# Side-chain swaps in a nanobody designed against YlxQ

The target was the putative ribosomal protein YlxQ from Clostridia.

Target sequence: MNDVYNLLGLAYRAGKVAWGYQAVMAALKRRKVFLLLMAGDSSPRLKRKLLTTCREYAIEGIVYGDKVTMGAALGKPPCAVVGVTDANLARLIRQHVREVGA

Starting nanobody, numbered sequentially: QVQLQESGGGLVQPGGSLRLSCAASGFTFSDAIMSWVRQAPGEGREWVSDIFPDPSTKFYADSVKGRFTIARDNVKNTLYLLMDSLKSDDTAVYYCARWLQEILRNYVIILIHWGQGTQVTVSS

Structure prediction before any mutation:
């Protein structure tokens, strides 16, 4: 179902998610982001910028789903990008993706 | 199996120079985007430089522009970082990193493989 989004929702309720481009960039500059998630229906230009950002800040990223479902997982409007600001929650999300993607 | 092994770190006085190397195996080095990333004590990781499969395509963090040079040798599968005019703020563990994109069902995943790191210490 939306297992990645369930974990993202838990992280959000724990105060460990930066939601939306401006919040994500602010958290990146403070080196508080450990994982980026981007909606699959984001524009190609935004996707390239986020991939470059992952390299610039030395963090991993996931492209998955769509803006509407990602926003809904957080109780928010459609959202193209979020950042996970807790290292342990980021690790759990990465592990989950590898297990279900296998 | 991907392996990245850094070397060339050490203790140097301010204004000095070092050349870091990263020996790579277990993947097609010439097709990879390679990076140097550093981590100072108590800090998060800071990107330093990228080099693309086309070695003339290079990027640097503002903090190191004009002082550091990234290079690659696709015959020897080796990544380099030439560091000049070193400052105390450059003190860090320096990591070689390989970037890849992986598709798992309906996920696209951007991954980093890290080396073990080499210590650079700049002190008077």
């Amino acid at each position: 179902m939306n297992d990645v989004y369930n974990l993202l929702g838990l992280a959000y309720r724990a105060g460990k998610v930066a939601w939306g481009y401006q919040a994500v960039m602010a958290a990146l500059k403070r080196r508080k982001v450990f994982l980026l998630l981007m909606a699959g229906d984001s524009s190609p230009r935004l996707k390239r910028k986020l991939l470059t950002t992952c390299r610039e800040y030395a963090i991993e990223g996931i492209v998955y789903g769509d803006k509407v479902t990602m926003g809904a997982a957080l109780g928010k409007p459609p959202c193209a990008v979020v950042g996970v600001t807790d290292a342990n929650l980021a690790r759990l999300i990465r592990q989950h993706v590898r297990e279900v993607g296998a | 199996q991907v392996q990245l092994q850094e070397s060339g770190g050490g203790l140097v006085q301010p204004g000095g120079s070092l050349r870091l190397s990263c020996a790579a195996s277990g993947f097609t080095f010439s097709d990879a985007i390679m990076s140097w990333v550093r981590q100072a004590p108590g800090e998060g990781r800071e990107w330093v430089s990228d080099i693309f499969p086309d070695p003339s395509t290079k990027f640097y963090a503002d903090s190191v522009k004009g002082r550091f040079t990234i290079a690659r040798d696709n015959v020897k599968n080796t990544l380099y970082l030439l560091m000049d005019s070193l400052k105390s703020d450059d003190t860090a563990v320096y990591y070689c990193a390989r970037w890849l994109q992986e598709i798992l069902r309906n996920y696209v995943i951007i991954l980093i493989h890290w080396g073990q790191g080499t210590q650079v210490t700049v002190s008077s």

All structures and binding outcomes below were predicted by computation, and none was measured.

## 1. Y107->A

Introducing Y107->A into the binder's CDR3 greatly increased its predicted affinity. The tyrosine had rested against target V4, I62, Y64, V97 and V100, whereas alanine only grazed this patch. Binder R105 and N106 lost contacts, but E102 gained a salt bridge to target R98, and I109 reached target I62 and R94. The bulky ring may have kept the loop from settling. This variant became the baseline.

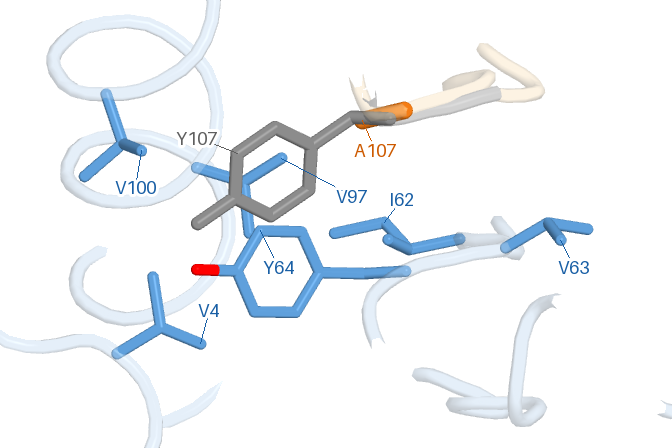
Y107->A near target I62, Y64 and V97, with the old side chain gray, the new one orange and target residues blue. Only one of the repeated predictions is pictured each time, with dashes for its possible hydrogen bonds; some don't hold up in repeat predictions, and the text doesn't count them.

## 2. I109->V

With I109->V in CDR3, predicted binding held steady. Valine kept target I62 and R98 but no longer reached R94 and V97, suggesting that those two contacts added little. The baseline retained isoleucine.

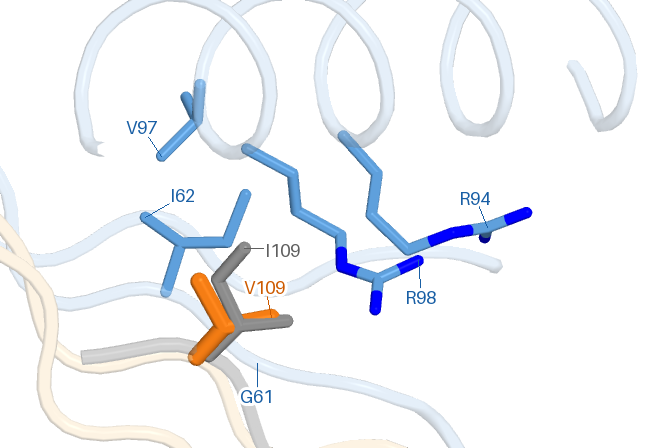
I109->V beside target I62, R94, V97 and R98.

## 3. L104->F, R105->K

Judged against the baseline, the CDR3 swaps L104->F and R105->K conferred essentially no change in modelled binding. Phenylalanine covered target R98 and G101 as leucine had, and lysine gave up only glancing contacts with target G101 and A102. Neither swap was kept.

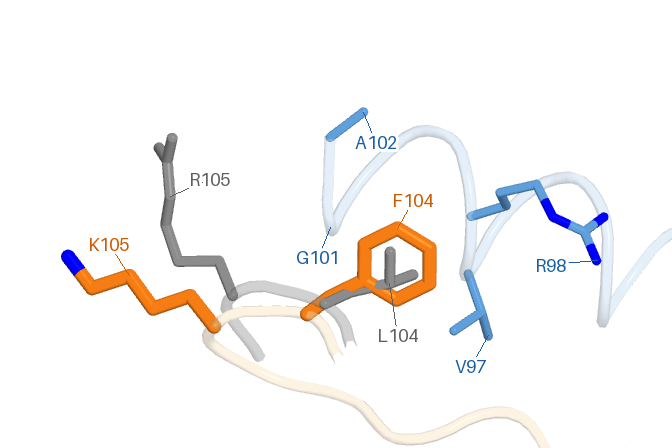
L104->F and R105->K near target R98, G101 and A102.

## 4. R105->M, L111->Y

The paired CDR3 swaps R105->M and L111->Y reduced predicted affinity. Methionine, like arginine, hardly met the target. Leucine had skimmed target E60, R94 and R98, while tyrosine lay against R98 and hydrogen-bonded to it. These contacts did not explain the loss, and the baseline stood.

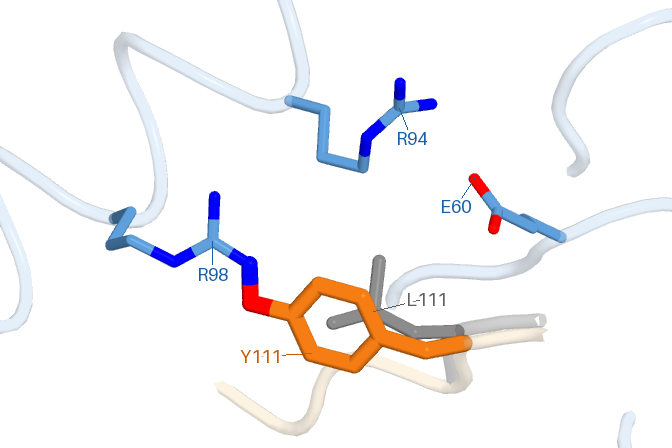
L111->Y beside target E60, R94 and R98.

## 5. V108->I, I110->F, L111->T

Taken as a whole, the V108->I, I110->F and L111->T variant was predicted to bind about as tightly as the baseline. CDR3 positions 108 and 110 kept their backbone hydrogen bonds to target V63 and G61. Isoleucine added packing against target V63 and threonine a hydrogen bond to R98, while phenylalanine lost target L50. Gains and losses may have cancelled, and the variant was set aside.

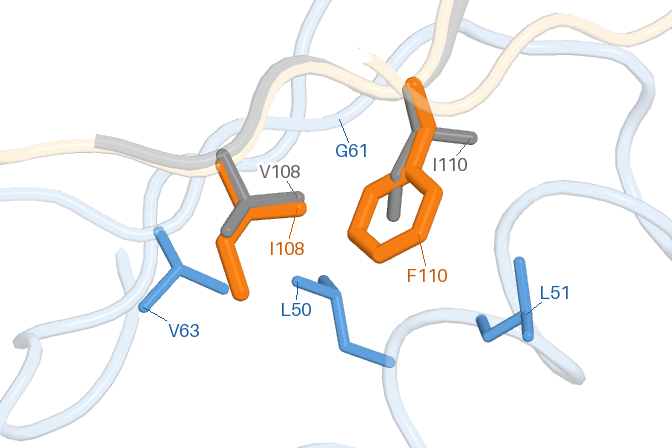
I110->F and V108->I with target L50, L51, G61 and V63.

## 6. N106->W, L111->N

In comparison to the baseline, the binder carrying N106->W and L111->N in CDR3 showed no appreciable change in computed affinity. Tryptophan turned faint contacts into packing against target Y64, V100 and G101, and hydrogen-bonded to the V97 backbone. However, binder L104 lost target G101, and position 111 remained peripheral. Neither swap was carried forward.

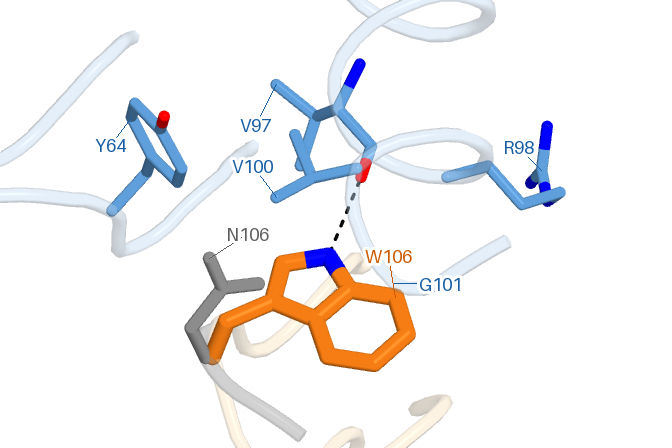
N106->W among target Y64, V97, V100 and G101.

## 7. I110->L, L111->S

Introducing I110->L and L111->S into CDR3 increased predicted affinity. Leucine exchanged target L50 for C54 on the same helix, retaining L51 and the backbone bond to G61. Serine hydrogen-bonded to target R98, although tyrosine and threonine had done so in variants that brought no gain. Neither swap could be credited alone, and both entered the baseline.

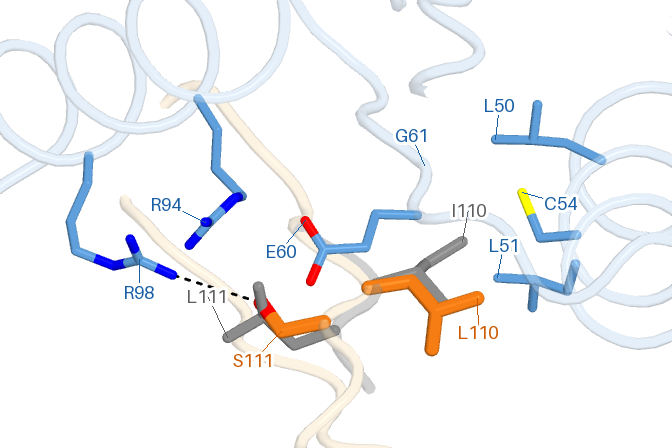
I110->L and L111->S near target L50, L51, C54 and R98.

## 8. D50->F, W99->L, Q101->F

With D50->F in CDR2 and W99->L and Q101->F in CDR3, predicted binding weakened sharply. No reliable complex could be modelled. In the baseline, binder D50 had formed a salt bridge with target R55, W99 had covered target C54, R55, A58 and I59, and Q101 had brushed target L51. Losing the charge pair and the large ring plausibly mattered. The variant was dropped.

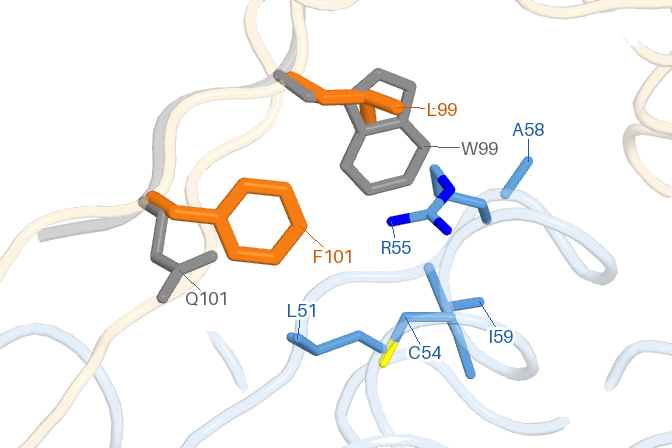
W99->L and Q101->F, laid onto the baseline pose, near target L51, C54, R55 and A58.

## 9. L110->V

Judged against the baseline, L110->V conferred diminished binding in the prediction. Valine preserved contact with target L51 and the backbone bond to G61 but lost C54, suggesting that it was too short to fill this hydrophobic site. Leucine stayed.

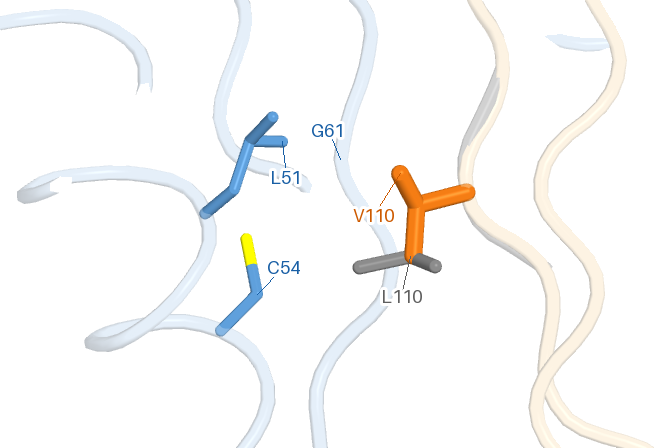
L110->V beside target L51, C54 and G61.

## 10. F52->V, E102->L, L110->R

The combination of F52->V in CDR2 with E102->L and L110->R in CDR3 greatly reduced expected affinity. The binder could not be placed with confidence. The swaps shrank a side chain bordering target R55, removed the salt-bridge partner of target R98, and put a charge where leucine had met target L51 and C54. The latter two seemed the likelier causes, though neither was isolated. None was kept.

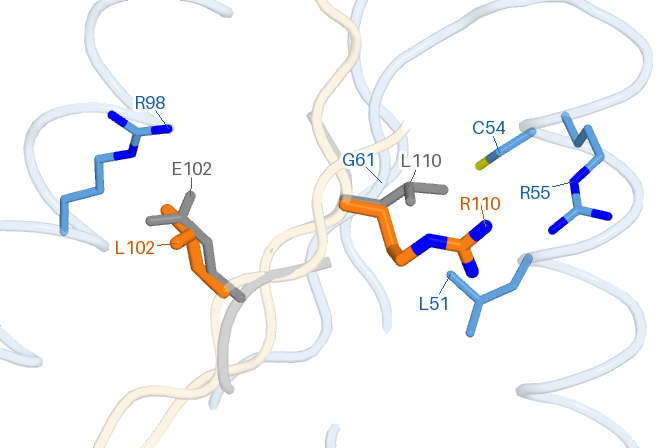
L110->R and E102->L with target L51, C54 and R98.

## 11. W99->D

Taken alone, the W99->D variant was predicted to bind far less tightly than the baseline. It yielded no dependable binding geometry. A small, charged aspartate presumably could not replace the broad indole surface over target C54, R55, A58 and I59, even with that arginine nearby. Tryptophan was retained.

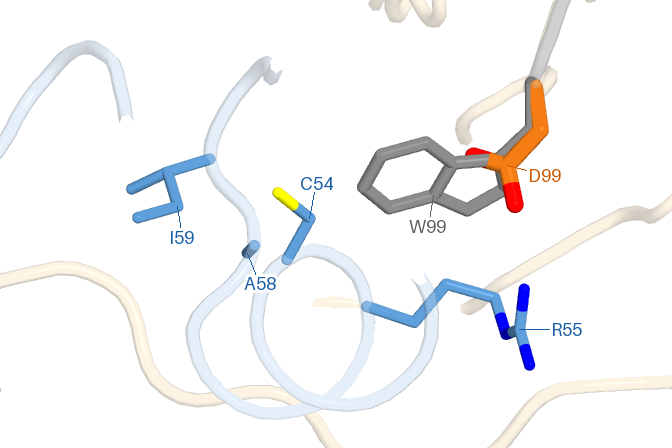
W99->D, superimposed on the baseline pose, near target C54, R55, A58 and I59.

## 12. R105->P, V108->F, L110->I

In comparison to the baseline, the binder carrying R105->P, V108->F and L110->I in CDR3 showed a large gain in predicted affinity. Valine had engaged only target V63, whereas phenylalanine also reached K47 and L50. Isoleucine added target L50 to L51, C54 and G61. Proline lay against target A102, the backbone bond to target G101 passed from binder position 105 to N106, and binder L104 gained packing against target R98. Fuller hydrophobic packing and a stiffer loop may both have helped. All three swaps joined the baseline.

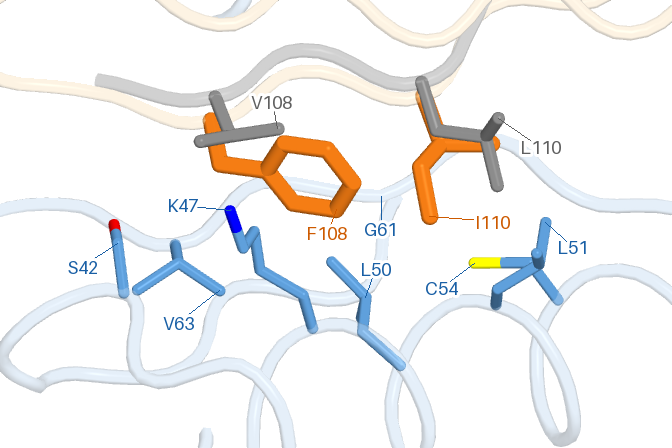
L110->I and V108->F among target K47, L50, L51, C54 and V63.

## 13. W99->E

Introducing W99->E greatly decreased computed affinity. Tryptophan had spanned target C54, R55 and A58, but glutamate only grazed R55 and formed no salt bridge. Binder N106 also lost its bond to target G101, and I110 its contact with target L50. As with aspartate, charge appeared a poor substitute for packing, and the baseline stood.

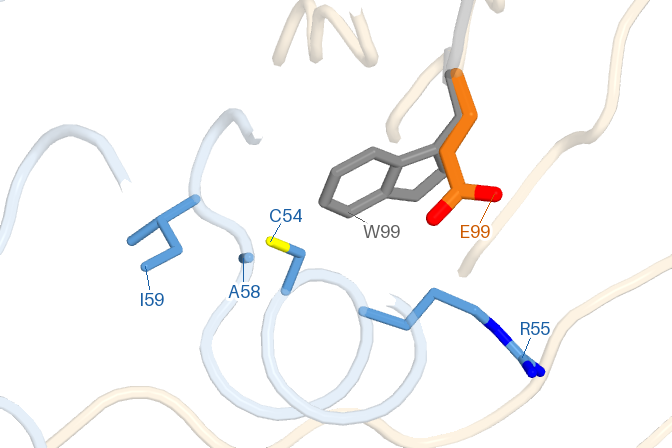
W99->E beside target C54, R55, A58 and I59.

## 14. D50->E

With D50->E in CDR2, modelled binding weakened markedly. The salt bridge to target R55 survived, but binder W99 lost packing against target C54, as did I110 against target L50 and G61. The extra methylene may have preserved the charge pair only by displacing the neighbouring interface. Aspartate stayed.

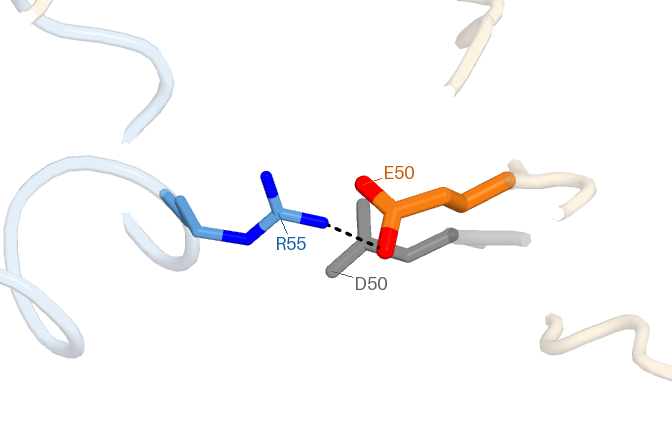
D50->E beside target R55.

## 15. I33->Q, Q101->W, F108->I

Judged against the baseline, I33->Q in CDR1 with Q101->W and F108->I in CDR3 conferred much weaker predicted binding. Position 33 remained marginal, and tryptophan met target L51 as glutamine had. Isoleucine kept target V63 but lost K47 and L50, and binder I110 also lost L50. Uncovering that patch may have outweighed a new backbone hydrogen bond between framework R45 and target R31, although the swaps were not separated. The variant was dropped.

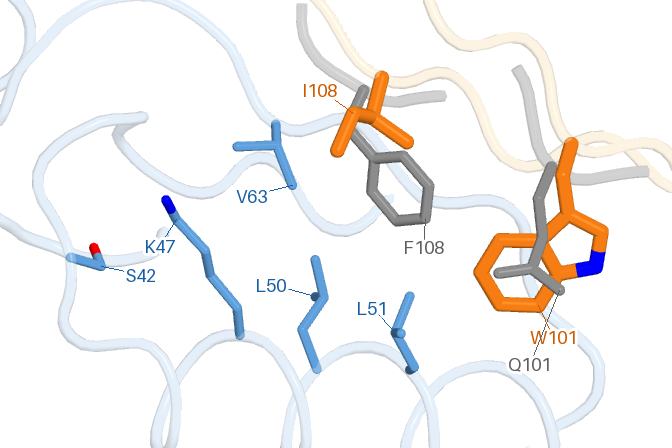
F108->I and Q101->W near target K47, L50, L51 and V63.

## 16. F52->D, E102->D, L104->Q

The swaps F52->D, E102->D and L104->Q together greatly reduced predicted affinity. Binder position 52 traded packing against target R55 for a salt bridge, and binder I33 gained contact with that arginine. D102 still paired with target R98, but glutamine lost leucine's packing there. Binder P105 and N106 lost their hold on target A102 and G101. Salt bridges apparently did not make up for these losses, and the baseline was retained.

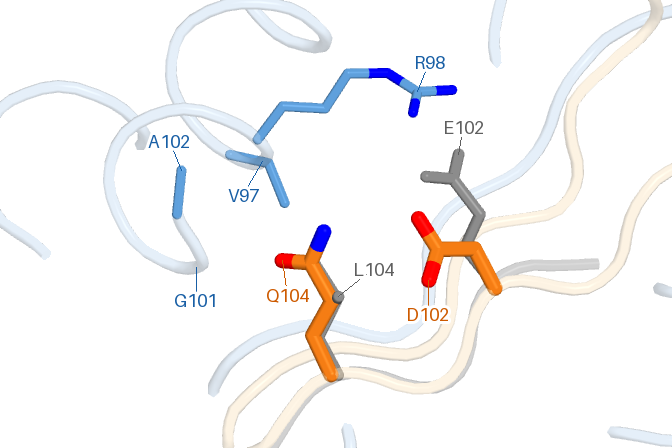
L104->Q and E102->D near target V97, R98, G101 and A102.

## Resulting design and target preferences

Variant 12 ranked highest, with predicted binding far stronger than that of the starting nanobody. It carried R105->P, Y107->A, V108->F and L111->S, with position 110 back at isoleucine.

Final sequence: QVQLQESGGGLVQPGGSLRLSCAASGFTFSDAIMSWVRQAPGEGREWVSDIFPDPSTKFYADSVKGRFTIARDNVKNTLYLLMDSLKSDDTAVYYCARWLQEILPNAFIISIHWGQGTQVTVSS

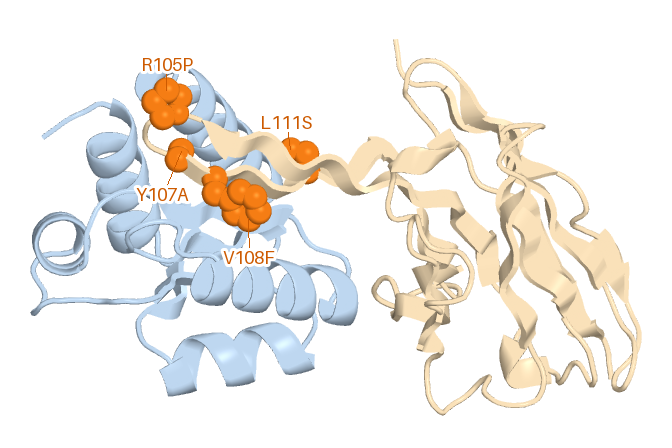
The final complex, with the target pale blue, the binder pale orange and side chains differing from the start as orange spheres.

The predictions favored a CDR3 whose backbone paired with target V63 and G61 through positions 108 and 110. The best combination placed phenylalanine and isoleucine there, covering the target helix from K47 to C54, with a small residue at 107, proline at 105 and serine at 111. Binder W99 supplied a broad aromatic surface over target C54, R55 and A58. Two target arginines each had an acidic partner and a nonpolar neighbour: binder D50 and F52 for R55, and binder E102 and L104 for R98. Binder position 109 accepted either isoleucine or valine.

The predictions disfavored tyrosine at binder position 107, acidic residues at 99, the longer glutamate at 50 and the shorter valine at 110. Evidence against arginine at 110 and polar residues at 52 and 104 came only from combined swaps. Extra contacts at 106 or 111 did not reliably improve predicted binding.